# Tuning an antibody against a Bradyrhizobium PepSY domain-containing protein

The starting design is an antibody Fv set against a helical face of a PepSY domain-containing protein from Bradyrhizobium. All structures and effects here come from computer modelling, not measurement.

Target: MNPHALIHKLAAFKGWQLIKAIDDIKSIVEPLGYSVNVTGGLVNVGSIDNEPTRLNVRIDADSIIKSFSIG

Starting design: VH: QVHLVQSGSELKKPGASVKVSCKASGYTFTKKIMKWVRQAPGQGLEWMGWIDPKEGLPAYAQGFTGRFVFSLDTSVDTAFLEISSLKTEDTGIYYCATGEGNIDDDDGDYAFQLEVWGRGTLVTVSS VL: QSVLTQPPSASGTPGQSVNISCSGSSSNIGKPHVYWYQQLPGTAPKLLIYRDNQRPSGVPDRFSGSKSDTSASLAISGLRSEDEADYYCATVDIFLGVVLFGGGTKLTVL

A model of the two together, with the target as the first chain:
Amino acid sequence: MNPHALIHKLAAFKGWQLIKAIDDIKSIVEPLGYSVNVTGGLVNVGSIDNEPTRLNVRIDADSIIKSFSIG
Amino acid sequence: QVHLVQSGSELKKPGASVKVSCKASGYTFTKKIMKWVRQAPGQGLEWMGWIDPKEGLPAYAQGFTGRFVFSLDTSVDTAFLEISSLKTEDTGIYYCATGEGNIDDDDGDYAFQLEVWGRGTLVTVSS
Amino acid sequence: QSVLTQPPSASGTPGQSVNISCSGSSSNIGKPHVYWYQQLPGTAPKLLIYRDNQRPSGVPDRFSGSKSDTSASLAISGLRSEDEADYYCATVDIFLGVVLFGGGTKLTVL
Repeated sequence: MNPHALIHKLAAFKGWQLIKAIDDIKSIVEPLGYSVNVTGGLVNVGSIDNEPTRLNVRIDADSIIKSFSIG
Repeated sequence: QVHLVQSGSELKKPGASVKVSCKASGYTFTKKIMKWVRQAPGQGLEWMGWIDPKEGLPAYAQGFTGRFVFSLDTSVDTAFLEISSLKTEDTGIYYCATGEGNIDDDDGDYAFQLEVWGRGTLVTVSS
Repeated sequence: QSVLTQPPSASGTPGQSVNISCSGSSSNIGKPHVYWYQQLPGTAPKLLIYRDNQRPSGVPDRFSGSKSDTSASLAISGLRSEDEADYYCATVDIFLGVVLFGGGTKLTVL
């Protein structure tokens, strides 16, 4: 699947609490060969590398999903 | 102000083709997903799919993966829906729609939210 | 057949309240956001409610949305004759990446 199409599809989860969405996100992307990485909010995980099969899920301080990226 | 202007109604015979246009204004065309929705006469709304104008990337709902083609002309900020080999069951109103949220924004559900609609294009397929 | 079930019609008198239901499942209503669209006769649909219960600018606060794990409801208080329209609930099938619409409810204001 095209990475841009995958990101647009996952945009349906914006505004959700991460814990309510994460299993569904994994079930969509892991069969496609993506790993899931959570960034932002209270999660202090930063990566400046570019991994073409890593889905980054950015959350705010309340663990609300804000955006998605690949790399 | 985001605004969508659709082409006028079409009367076609089965087997013909039609191309419906949707001209956008009031925003940067490549920043918003364009969506298409069908409404058969006296029926409800039916999601057809979308096109990402930045990448030129269409996605189709099941049932719209054959004779239906989404396309763009970014030089005139216009999206198109083309239907080939028309059937009488293709009769309906075809809407384009977009959201207020941009692809890059944190706010709003830009991919599936239908905030701004064209007035619709009636396509009638009759023998 | 629609995955999201709405009553085909509803009615009320001016000044009353009405609820329009939208029944689905935990795999659709319970997971992605619910949207409501209003379609006045002869016009394009209009977004009325997004993200379950949020109103776009210009939508009066007498329109409100709510949901449970398997159903959603649109409440309209202080009914007016201009509220006579078709109302559609919608959600997203996250695995297919498509919008699912309810079958629509025709609201009559008597």

Residues are numbered sequentially along each chain. The heavy chain surrounds target His8 and extends an acidic CDR-H3 toward target Lys14, Arg58 and Lys66. The light chain covers target Ala12, Phe13, Trp16, Asp24 and Ile28. This design is the first baseline.

## 1. Heavy-chain G108E/F112Y

Gly108 hydrogen-bonds through its backbone to target Lys14, and Phe112 rests against target Lys9 and Ala12. What happens when both grow?

Prediction: Predicted binding is improved, making this the baseline. Tyr112 keeps those contacts and hydrogen-bonds to the target's Lys9 backbone, while Glu108 only grazes the target. Heavy-chain Asp107 also reaches target Lys66. Either mutation could be responsible.

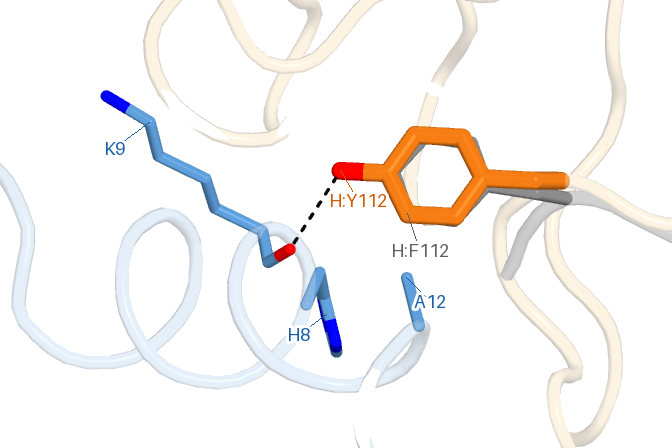
Heavy-chain F112Y beside target His8, Lys9 and Ala12, with the old side chain gray, the new one orange and the target blue. Throughout, dashed lines are the polar contacts of just the one model drawn; a bond that most other predictions lack is treated as absent in the text.

## 2. Heavy-chain D107G, light-chain V92H

Asp107 holds target Lys66 by a salt bridge and a backbone hydrogen bond, and Val92 touches target Ala12. How do glycine and histidine fare?

Prediction: The variant ranks lower. Gly107 keeps only the backbone bond, and His92 still meets target Ala12. Losing the charge pair may contribute, as may the loss of heavy-chain Tyr112's hydrogen bond.

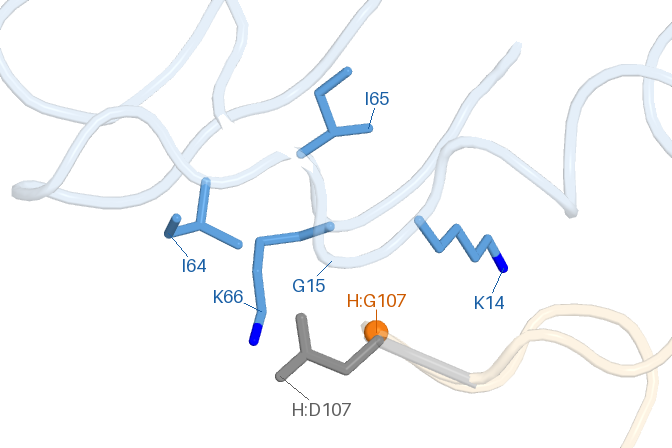
Heavy-chain D107G near target Lys14 and Lys66.

## 3. Heavy-chain D52E/E108D

Asp52 hydrogen-bonds to target His8, while Glu108 skims target Ala11 and Lys14. What if the acids trade lengths?

Prediction: Predicted affinity falls. Glu52 touches target His8 without the hydrogen bond, suggesting that the shorter acid fits better. Asp108 remains peripheral.

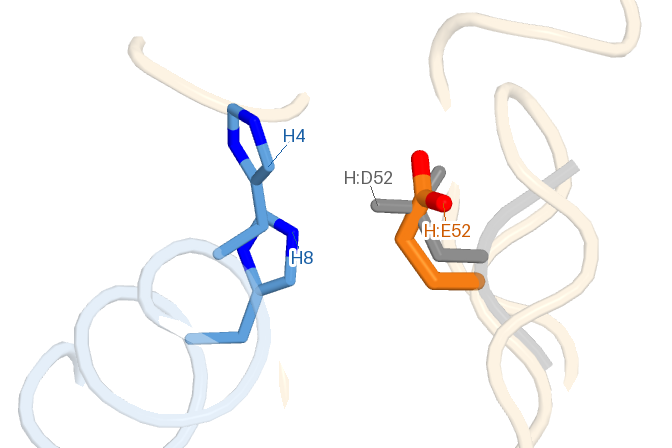
Heavy-chain D52E with target His4 and His8.

## 4. Heavy-chain Y112R, light-chain I94L

Tyr112 lies against target Lys9 and Ala12, and Ile94 against target Phe13 and Ile28. What do arginine and leucine do here?

Prediction: The variant is predicted to bind far worse, and the model cannot place it reliably. A positive charge beside target Lys9 may be unfavorable, though leucine's part is unknown.

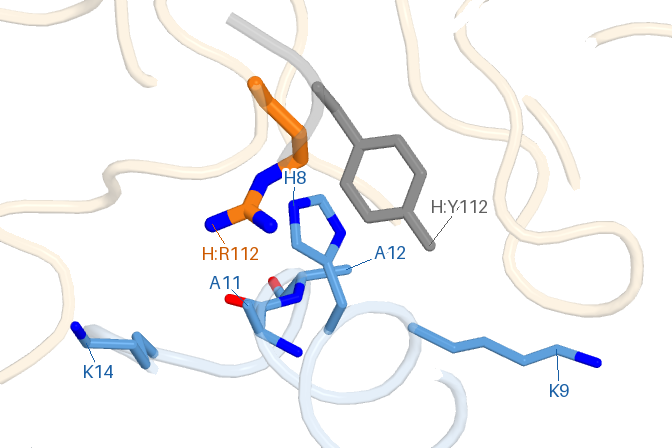
Heavy-chain Y112R with target His8, Lys9 and Ala12.

## 5. Heavy-chain E55K/Y110F

Glu55 touches target His4, while Tyr110 hydrogen-bonds to target His8 and contacts Ala11. What follows from reversing a charge and removing a hydroxyl?

Prediction: Predicted binding is sharply reduced, leaving no trustworthy arrangement to inspect. Lysine may suit the histidine-bearing helix poorly, and phenylalanine cannot form tyrosine's side-chain hydrogen bond.

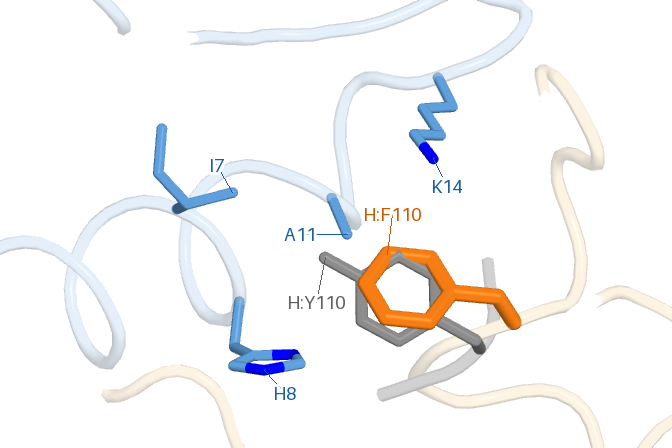
Heavy-chain Y110F with target His8 and Ala11.

## 6. Heavy-chain D104Q, light-chain P32I

Asp104 brushes target Lys14, and Pro32 nestles against target Ala12, Phe13 and Trp16. How do glutamine and isoleucine compare?

Prediction: The pair is predicted to diminish binding. Gln104 stays marginal, Ile32 loses target Trp16, and heavy-chain Asp107 loses its backbone bond to target Lys66. Proline may help shape CDR-L1.

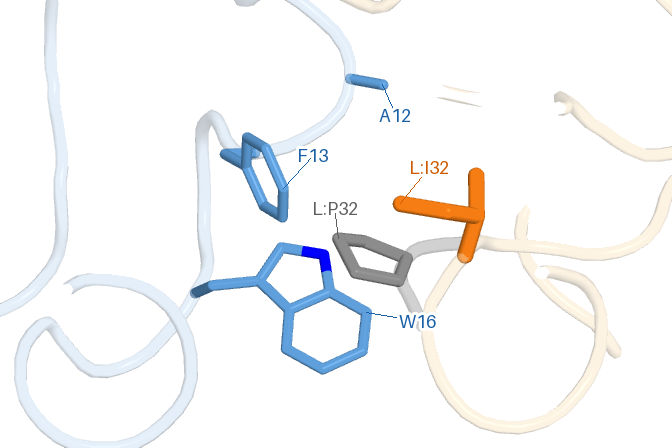
Light-chain P32I with target Ala12, Phe13 and Trp16.

## 7. Heavy-chain E55N/I103V

Glu55 sits against target His4, and Ile103 against target His8. What is the effect of shortening both?

Prediction: Predicted affinity falls steeply. Val103 retains its contact, but Asn55 hardly reaches the target, and heavy-chain Leu57 leaves target Ala5. With variant 5, this suggests that Glu55 matters, although neither isolates it.

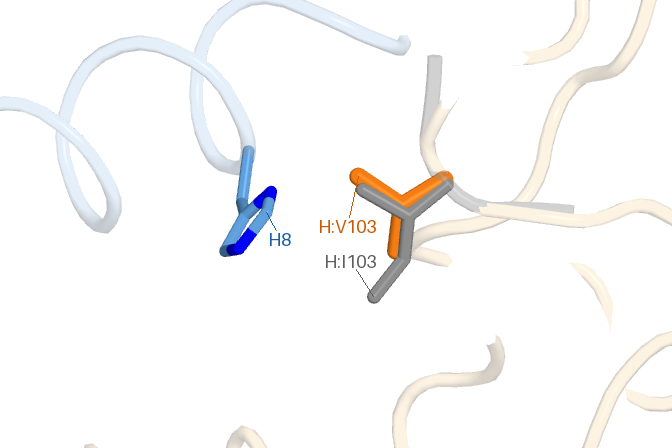
Heavy-chain I103V beside target His8.

## 8. Heavy-chain D109E, light-chain K31R

Asp109 lightly contacts target Ala11 and Ala12, while Lys31 touches target Trp16 and forms a salt bridge with Asp24. How do larger residues of the same charges perform?

Prediction: This variant ranks lower. Arg31 keeps lysine's contacts, while Glu109 finds no stable partner. Heavy-chain Asp107 and Tyr112 lose hydrogen bonds, perhaps because CDR-H3 is disturbed.

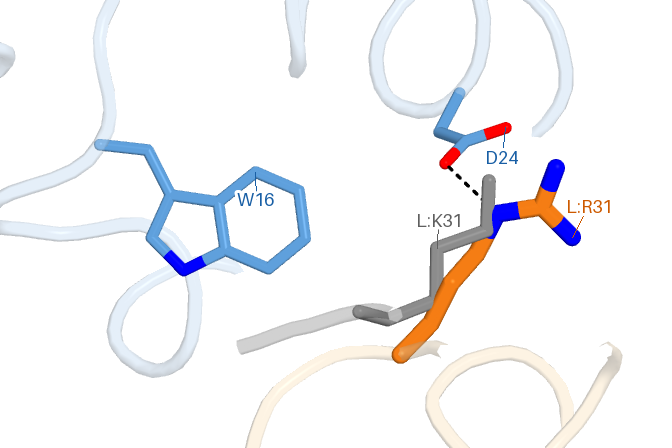
Light-chain K31R with target Trp16 and Asp24.

## 9. Heavy-chain A111V, light-chain I94P

Ala111 touches target His8, and Ile94 spans target Phe13 and Ile28. What do valine and proline bring?

Prediction: Predicted affinity rises, and both mutations enter the baseline. Val111 adds contact with target Ala11, while Pro94 keeps Phe13 but gives up Ile28. Light-chain Pro32 gains a backbone hydrogen bond to target Trp16. Fuller packing or a stiffer CDR-L3 could explain the gain.

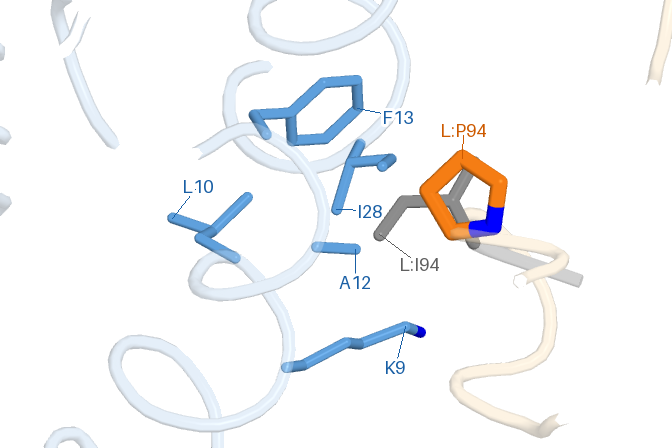
Light-chain I94P with target Phe13 and Ile28.

## 10. Heavy-chain Y112D

Tyr112 covers target Lys9, Ala11 and Ala12 and bonds to the Lys9 backbone. How does an acid fare near this lysine?

Prediction: The variant ranks far lower. Asp112 loses the hydrogen bond and only grazes target Ala12. The site appears to need a ring lying along the helix more than an opposite charge.

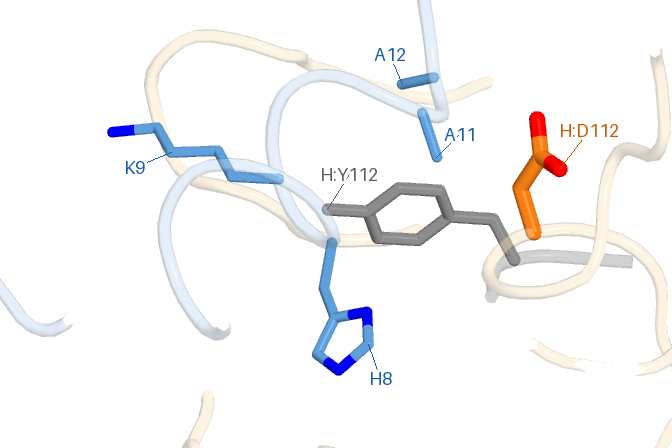
Heavy-chain Y112D with target Lys9, Ala11 and Ala12.

## 11. Light-chain P32L

Pro32 rests on target Trp16 and hydrogen-bonds to it through the backbone. What does leucine change?

Prediction: Predicted binding is reduced. Leu32 keeps the contact but not the bond. As with isoleucine, a hydrophobic side chain probably cannot replace proline's constraint on the loop.

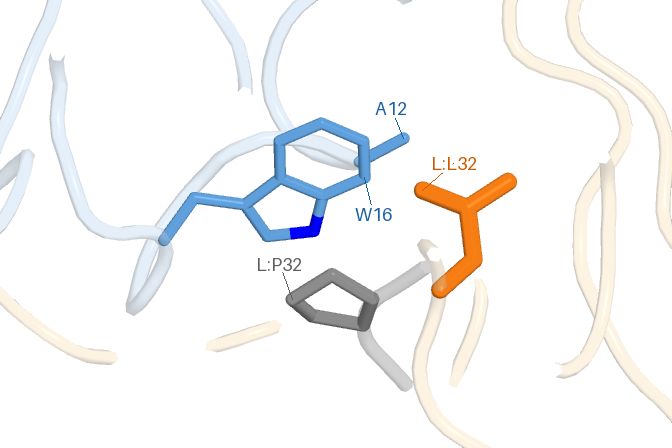
Light-chain P32L with target Ala12 and Trp16.

## 12. Light-chain H33F

His33 hydrogen-bonds to the target's Lys14 backbone and touches Gly15. What happens with a nonpolar ring?

Prediction: The mutation is predicted to boost binding and joins the baseline. Phe33 covers target Gly15 and Trp16. This packing seems to outweigh the loss of both histidine's hydrogen bond and light-chain Pro32's.

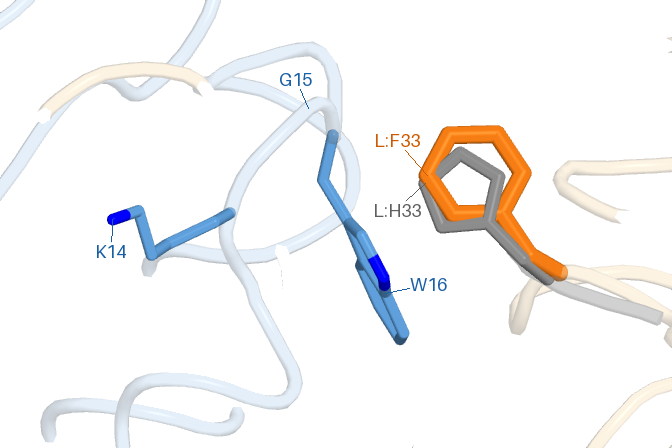
Light-chain H33F with target Lys14, Gly15 and Trp16.

## 13. Light-chain F33T

Phe33 lies across target Gly15 and Trp16. How does threonine compare?

Prediction: The variant is predicted to bind worse. Thr33 reaches only target Trp16. Glycine leaves the target's backbone exposed, and a broad ring probably covers it better.

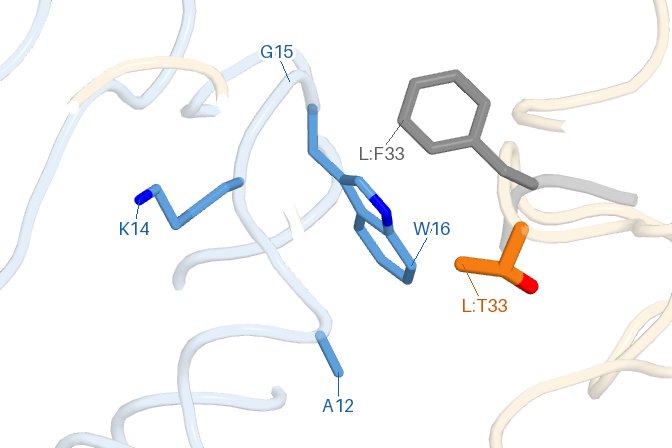
Light-chain F33T with target Gly15 and Trp16.

## 14. Heavy-chain Y110F, light-chain F95M

Tyr110 bonds to target His8 and touches Ala11. Phe95 contacts target Asp24 and Ile28, with a backbone bond to Lys9. What follows when both are replaced?

Prediction: Predicted affinity falls. Met95 preserves its predecessor's contacts, whereas Phe110 loses the hydrogen bond and target Ala11. Heavy-chain Tyr112's bond also disappears. The missing hydroxyl is a likely but unisolated cause.

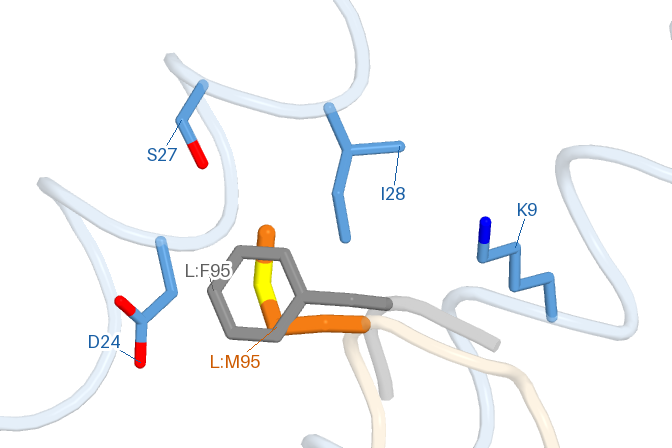
Light-chain F95M with target Lys9, Asp24 and Ile28.

## 15. Heavy-chain Y110L/Y112E

Tyr110 bonds to target His8, and Tyr112 to the target's Lys9 backbone. What do leucine and glutamate do in their place?

Prediction: Predicted binding is greatly reduced, and the antibody shifts. Leu110 lands on target Lys14 and Gly15, which Glu112 merely brushes, and heavy-chain Ile33 and Asp52 lose contacts with target His8. The tyrosines probably help fix the binding orientation.

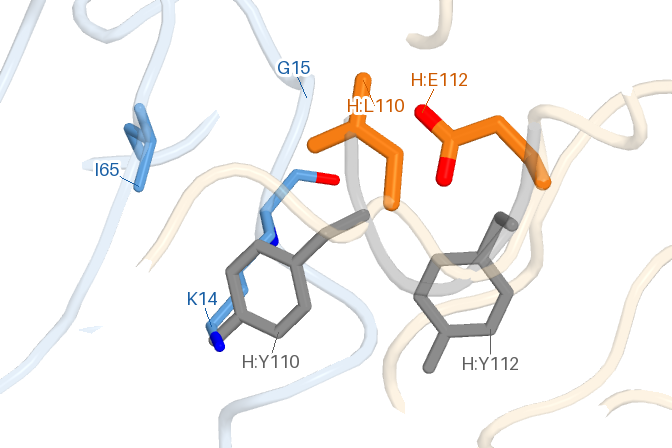
Heavy-chain Y110L/Y112E near target Lys14 and Gly15, with the old binder laid onto the new pose.

## The resulting design

Variant 12 is the best overall, ranking far above the start with a confidently modelled interface. It carries heavy-chain G108E/A111V/F112Y and light-chain H33F/I94P.

Final design: VH: QVHLVQSGSELKKPGASVKVSCKASGYTFTKKIMKWVRQAPGQGLEWMGWIDPKEGLPAYAQGFTGRFVFSLDTSVDTAFLEISSLKTEDTGIYYCATGEGNIDDDDEDYVYQLEVWGRGTLVTVSS VL: QSVLTQPPSASGTPGQSVNISCSGSSSNIGKPFVYWYQQLPGTAPKLLIYRDNQRPSGVPDRFSGSKSDTSASLAISGLRSEDEADYYCATVDPFLGVVLFGGGTKLTVL

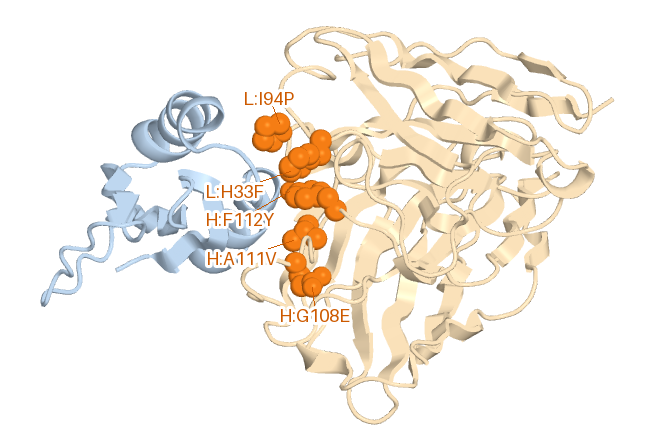
The whole final complex, with the target pale blue, the binder pale orange and the changed side chains as orange spheres.

## What this target wants

The predictions favor enclosing target His8 with hydrogen bonds from heavy-chain Asp52 and Tyr110 and nonpolar contacts from heavy-chain Ile33, Trp50 and Val111. They also favor heavy-chain Tyr112 against the helix and Glu55 beside target His4. Acids at heavy-chain 106 and 107 complement target Arg58 and Lys66.

On the light chain, the favored design sets Pro32 and Phe33 against target Trp16, Pro94 against target Phe13, Phe95 against target Ile28, and Lys31 opposite target Asp24.

The clearest things to avoid, each tested alone, are aspartate at heavy-chain 112, leucine at light-chain 32 and threonine at light-chain 33. Paired mutations also caution against other charged residues at heavy-chain 112, lengthening heavy-chain Asp52, or replacing heavy-chain Glu55, Asp107 or Tyr110.